User: The target is a cyanobacterial anti-sigma factor antagonist: MSLSVKVVQPAGILDSTQVNSFRQAVSDALAEQPDVVLIELKDVSFIDSSGLGALVAVLKMTRSRGKKLFVCSANAQIKMLFELTSMDRVFESFESRQAFQEAVLATD
The starting design is an 82-residue minibinder: SARERIRRLYRALRRVLKRYFREDEPEDIDELEEASEEALDEIAEEADDEDEFLAFVLAFLLKAGLSAEMILKVRERAMREA

Here is the predicted structure of the unmutated complex.
């Protein structure tokens, strides 16, 4: 049996105007009871402090249901933000969705 | 244990932040100090390990308006003193 994955792919700027819809998207994904939630950042150009707080909130939401959360495709600015705040020690991240699939979804 | 490591880091962060508040002397220092202590207490209760505790605190400080330079200094000093 393979792991079920729900991908949540925000776009543009993850800031105070987008955090509620982002958290709702993750909540909706979790309602379908996947094994894993993957946050795809490919289309996110910028994350501010409110957006970072939303990432923390969805991590806690996912863990409270006994599920795992991963992140992929962060651009250079987002990687610097993660490093600055030590979020790179908290989030397991991958360079791309394909890298995630190879590392996490490989059956062998 | 993870709780003991969080407690050590909590105490280190409190010391580091008090030095920051003294050096800058913000206009509403009592309110800012109280809000920071409340956040530290809440995060310490909710974090699963010291890495999460530190990261959540640094994210809070960034939202509260601390500069990237100060976030780096707080992180480095807290880890050294923990």
């Amino acid at each position: 049996m393979s792991l079920s994955v729900k991908v949540v792919q925000p776009a543009g700027i993850l800031d105070s105007t987008q955090v509620n819809s982002f958290r709702q998207a993750v909540s909706d994904a979790l309602a379908e009871q996947p094994d894993v939630v993957l946050i795809e950042l490919k289309d996110v150009s910028f994350i501010d402090s409110s957006g970072l707080g939303a990432l923390v909130a969805v991590l806690k939401m996912t863990r409270s249901r006994g599920k795992k959360l991963f992140v992929c495709s962060a651009n250079a600015q987002i990687k610097m933000l993660f490093e600055l705040t030590s979020m790179d020690r908290v989030f397991e991240s991958f360079e791309s969705r394909q890298a995630f699939q190879e590392a996490v979804l490989a059956t062998d | 244990s993870a709780r003991e490591r969080i407690r050590r880091l909590y105490r280190a962060l409190r010391r580091v932040l008090k030095r920051y508040f003294r050096e800058d002397e913000p206009e509403d220092i009592d309110e800012l100090e109280e809000a920071s202590e409340e956040a530290l207490d809440e995060i310490a209760e909710e974090a699963d390990d010291e890495d999460e505790f530190l990261a959540f605190v640094l994210a809070f400080l960034l939202k509260a308006g601390l500069s990237a330079e100060m976030i780096l200094k707080v992180r480095e000093r807290a880890m050294r003193e923990a």
Where do they meet?

Advisor: Mainly along binder helices 3 and 4. These cover a largely helical patch of the target that includes hydrophobic L52, V56, L84 and M87, while acidic binder residues pair with the target's K60, R63 and R89. All the structures and binding effects here are computed, and none is measured.

User: A68F: good idea or bad idea for binding?

Advisor: Bad idea; predicted binding drops. A68, on binder helix 4, rests against target L84. The mutant cannot be placed reliably on the target, so crowding by the larger ring is only a possible cause.

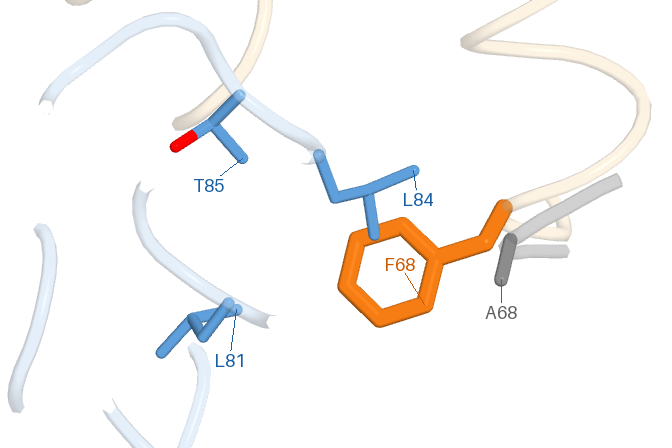
A68F overlaid on the parent's pose, with the old side chain gray, the new one orange and target L81, L84 and T85 blue. Only one of the repeated predictions is pictured each time, with dashes for its possible hydrogen bonds; the text goes by what most predictions agree on, which may be fewer bonds.

User: Does M79R weaken or strengthen binding?

Advisor: It greatly strengthens predicted binding. The methionine on helix 4 has no lasting contact, whereas arginine hydrogen-bonds to target S86 and lies against target R89. Those gains apparently outweigh the cost of bringing two positive charges together. This mutant becomes the parent.

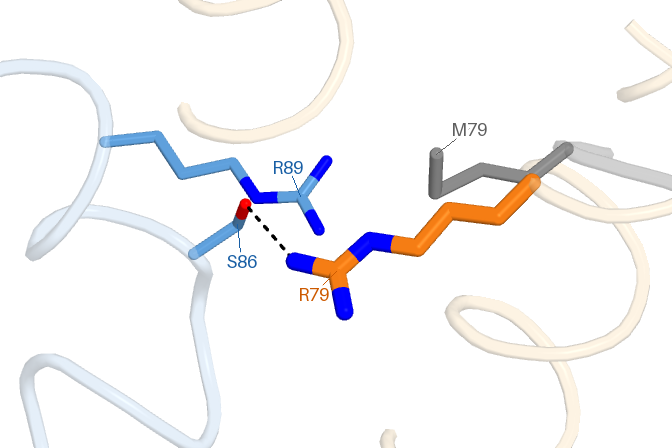
M79R with target S86 and R89.

User: Would A55G make a stronger or weaker binder?

Advisor: Much weaker, the prediction says. A55 on helix 3 sits against target S86 and M87, and with glycine no dependable complex emerges. Losing the methyl group probably costs both packing and helix stability.

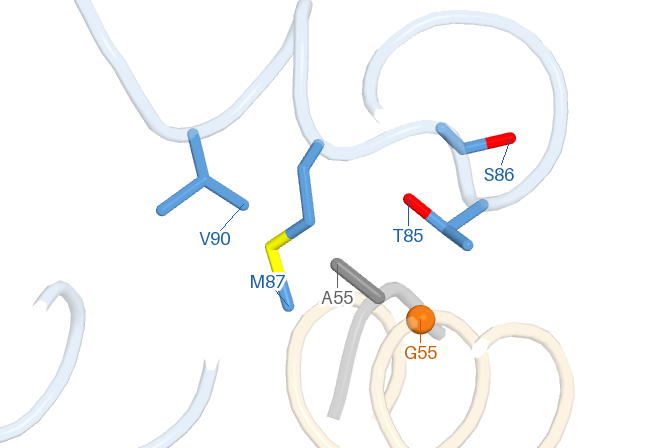
A55G with target T85, S86, M87 and V90.

User: Does F56A raise, lower or preserve binding?

Advisor: It lowers computed binding sharply. The ring on helix 3 touches target V56 and M87, and alanine keeps neither contact. Target K60 also trades its salt bridge with binder E46 for bridges with D48 and E52, which seemingly cannot replace the hydrophobic packing.

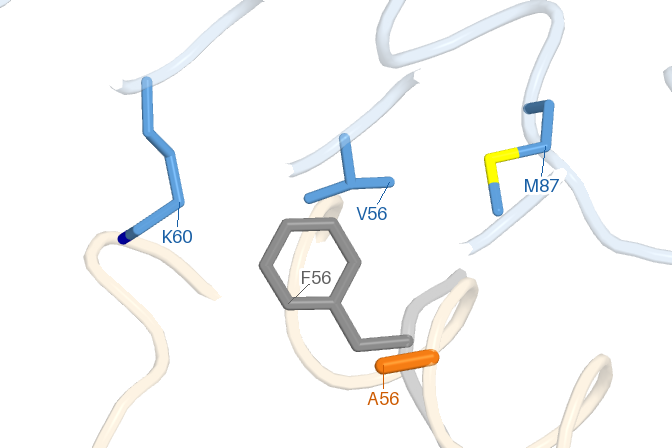
F56A with target V56, K60 and M87.

User: Is F56D a good or bad idea?

Advisor: Bad; expected binding falls steeply. The mutant's position on the target is uncertain, but a short, charged side chain is probably a poor partner for nonpolar target V56 and M87.

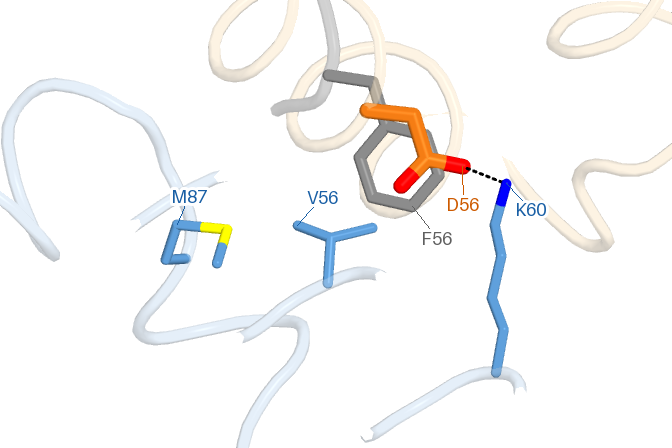
F56D with target V56, K60 and M87.

User: Does D51T/E52G/A59S weaken or strengthen binding?

Advisor: It weakens modelled binding greatly. On the parent's helix 3, D51 touches target R89, E52 pairs with target R63 and touches V90, and A59 grazes target L52 and M87. The mutant has no convincing bound arrangement, and the three effects cannot be separated.

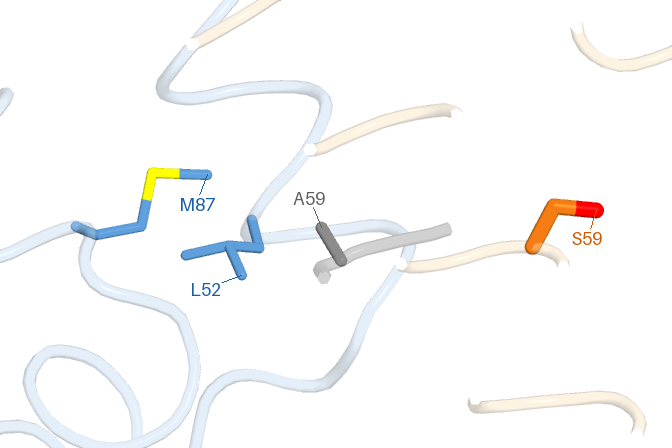
A59S overlaid on the parent's pose, with target L52 and M87.

User: Would you call E46Y/F56W/R75F stronger or weaker?

Advisor: Far weaker, as predicted. It removes the helix 2 acid that pairs with target K60, enlarges the ring beside target V56 and M87, and removes the helix 4 arginine that hydrogen-bonds to the backbone of target E83. Any of these could matter, and the mutant's own contacts are unresolved.

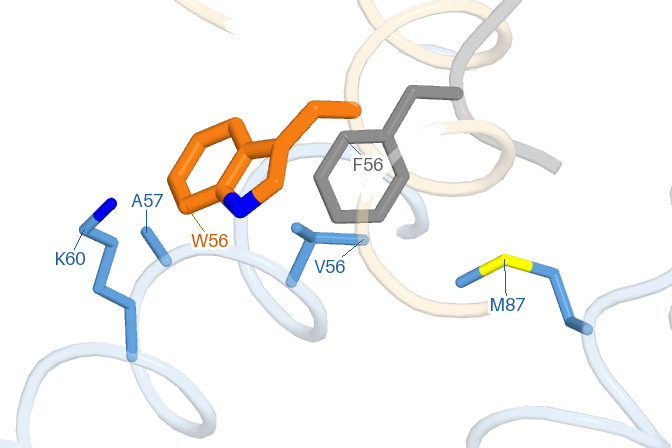
F56W with target V56, A57, K60 and M87.

User: Does A59N raise, lower or preserve binding?

Advisor: It preserves predicted binding. Alanine only brushes target L52 and M87; asparagine packs against both and against target S49, hydrogen-bonding to that serine's backbone. The cost of stripping water from the amide may cancel the gain. The parent keeps alanine.

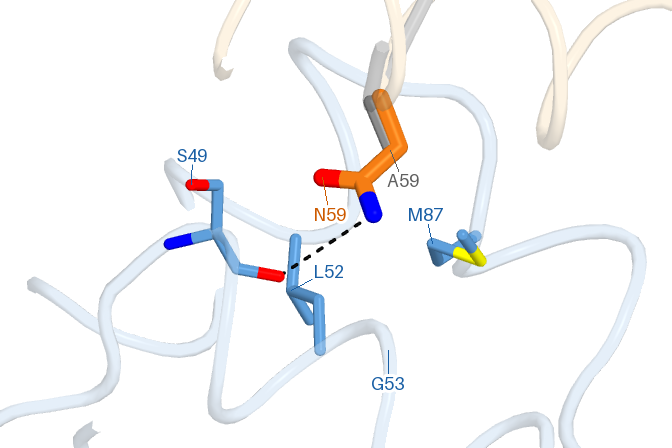
A59N with target S49, L52, G53 and M87.

User: L58Y: good idea or bad?

Advisor: Bad, with a large drop in computed affinity. L58 on helix 3 leans on target T85. Tyrosine may be too bulky there, though there is no trustworthy model of the mutant complex to confirm it.

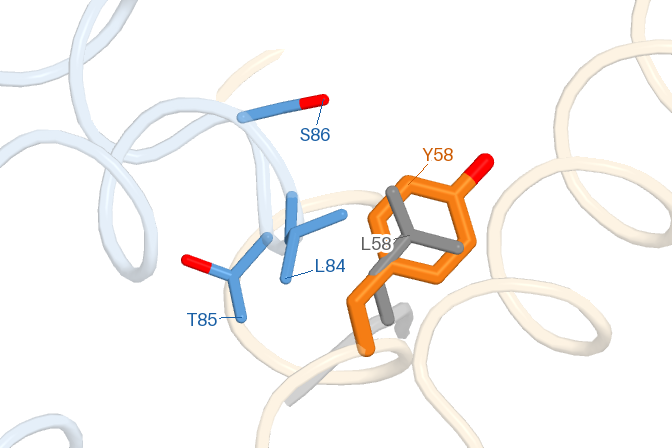
L58Y with target L84, T85 and S86.

User: Does E52Q weaken or strengthen binding?

Advisor: It weakens predicted binding severely and leaves the binder's placement in doubt. E52 forms a salt bridge with target R63 and touches target V90. Glutamine is similar in size but neutral, which suggests that the charge matters.

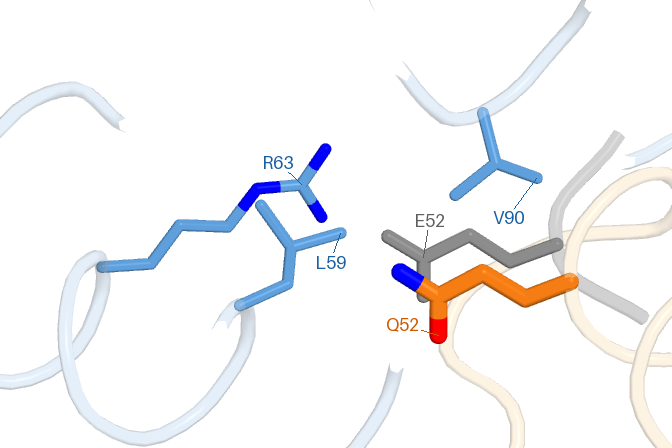
E52Q with target L59, R63 and V90.

User: With D48H, is the binder stronger or weaker?

Advisor: Stronger, by the prediction. The aspartate, in a binder loop, hardly reaches target R63, while histidine packs against it, perhaps helped by the ring's broad face. D48H joins M79R in the parent.

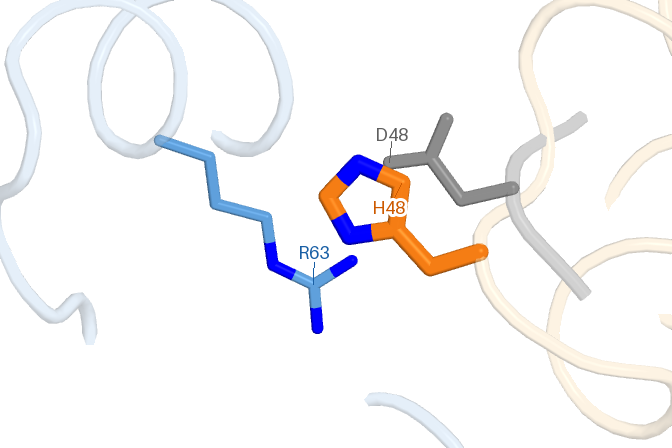
D48H with target R63.

User: Does L58T raise, lower or preserve binding?

Advisor: It lowers expected binding greatly, and no clear binding mode remains. Threonine is shorter, more polar and less suited to a helix than leucine, so it probably cannot maintain the packing against target T85.

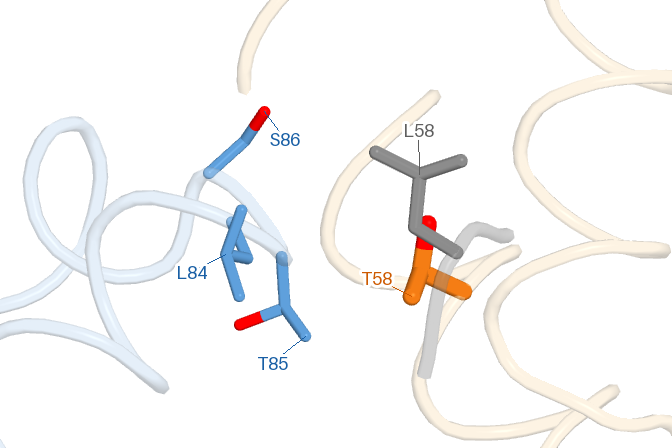
L58T with target L84, T85 and S86.

User: Is Y20L/H48D/A59I a good or bad idea?

Advisor: Good; predicted affinity rises. In this parent A59 touches only target L52, while isoleucine also reaches target T85 and M87. The restored D48 gives up histidine's contact with target R63 and pairs with target K60, whose salt bridge to binder E46 gives way to a backbone hydrogen bond. Position 20, on helix 1, has no persistent contact either way. Fuller hydrophobic packing is a plausible reason, but no single mutation can take the credit. All three carry forward.

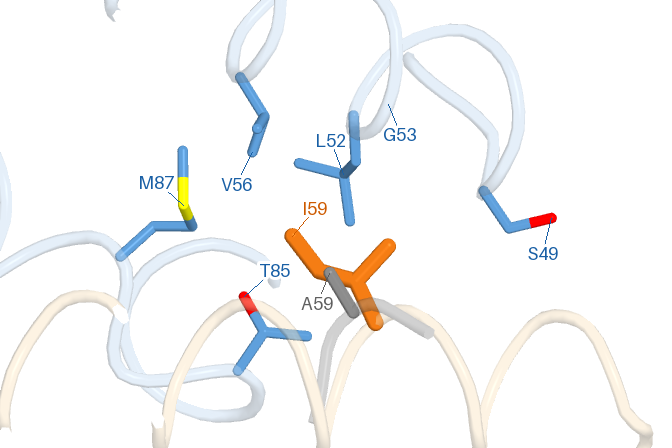
A59I with target S49, L52, T85 and M87.

User: Does F56M weaken or strengthen binding?

Advisor: It strengthens modelled binding. Phenylalanine here touches target V56 and K60, and methionine only V56, so the contacts alone don't explain the gain. A flexible hydrophobic chain may fit better beside the binder's new I59. The parent now includes M56.

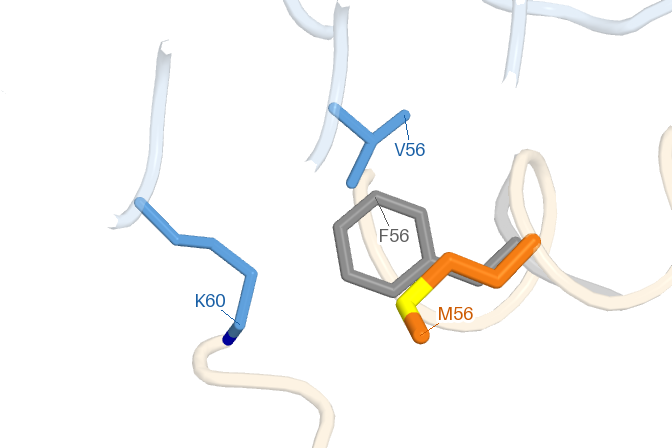
F56M with target V56 and K60.

User: Would E50S give a stronger or weaker binder?

Advisor: Neither; predicted binding is comparable. Although position 50 is on helix 3, neither side chain engages the target consistently. The parent is unchanged.

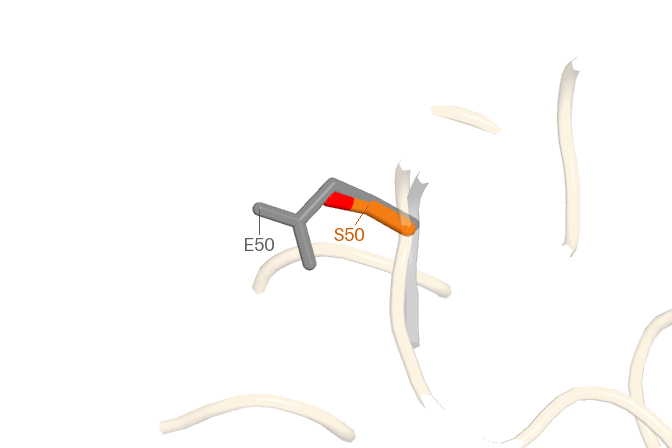
E50S, with no target residue near enough to draw.

User: Does L58Q raise, lower or preserve binding?

Advisor: It lowers computed binding. Glutamine still touches target T85 and adds hydrogen bonds to its backbone and to target S86; binder R75 gains hydrogen bonds too. However, binder A55 and I59 lose target M87, and binder L54 loses target S86. The polar gains appear not to repay the lost packing.

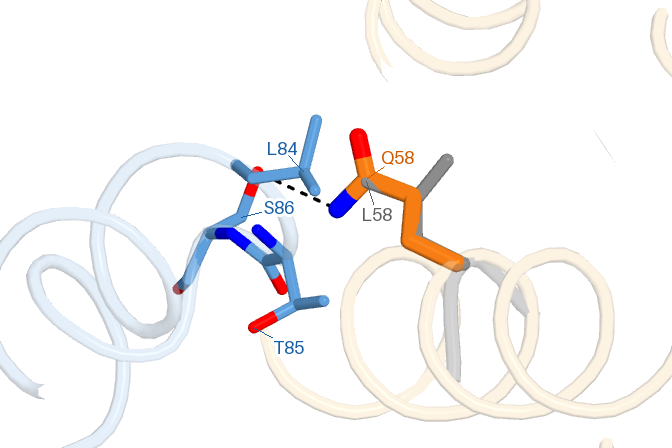
L58Q with target L84, T85 and S86.

User: I59L: good idea or bad?

Advisor: Neither, really; expected binding holds steady. Leucine keeps target S49, L52 and M87 but loses T85. Among other shifts, binder D48 gains a salt bridge with target R63, while binder M56 parts from target V56. The changes seem to balance, and the parent retains isoleucine.

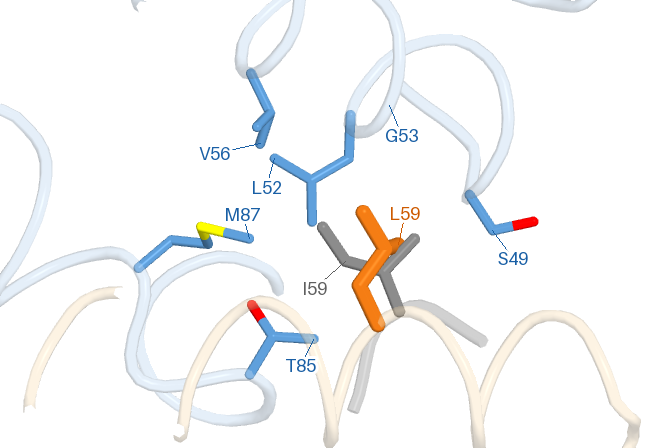
I59L with target S49, L52, T85 and M87.

User: Does L54H/A68F/R79Y weaken or strengthen binding?

Advisor: It weakens predicted binding. Histidine on helix 3 only skims target S86, where leucine packs. Phenylalanine keeps target L84 and adds M80, and tyrosine stays against target R89, hydrogen-bonding to it instead of S86. Binder D51 gains a salt bridge with target R89, but binder A55 and I59 again lose target M87. That may contribute, though the mutations cannot be judged separately.

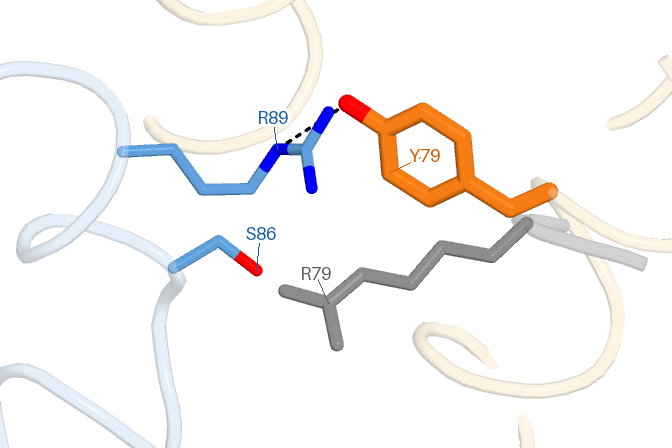
R79Y with target S86 and R89.

User: Which design ranks best overall?

Advisor: The one carrying Y20L/F56M/A59I/M79R, which has a confidently modelled interface and is predicted to bind far better than the start: SARERIRRLYRALRRVLKRLFREDEPEDIDELEEASEEALDEIAEEADDEDEFLAMVLIFLLKAGLSAEMILKVRERARREA

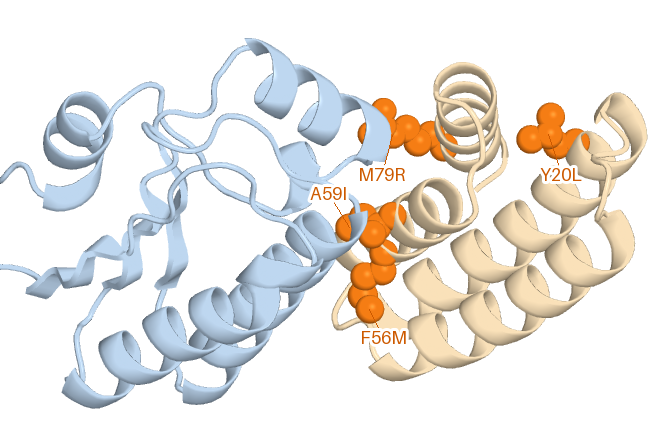
The final complex, with the target pale blue, the binder pale orange and side chains that differ from the start as orange spheres.

User: What does this target want from a binder?

Advisor: The predictions favor a closely fitted hydrophobic face on binder helix 3: alanine at 55 against target M87, methionine at 56 against target V56, leucine at 58 against target T85, and isoleucine or leucine at 59 against target L52 and M87. On helix 4, A68, I71 and L72 cover target L84, while arginines at 75 and 79 hydrogen-bond to the target's E83 backbone and S86, respectively. Acidic binder residues complement target K60 and R63, with the clearest evidence for glutamate at 52.

The predictions argue against glycine at binder position 55, alanine or aspartate at 56, a neutral residue at 52, phenylalanine at 68, and tyrosine, threonine or glutamine at 58. They also suggest avoiding extra hydrogen bonds that come at the expense of packing around target M87.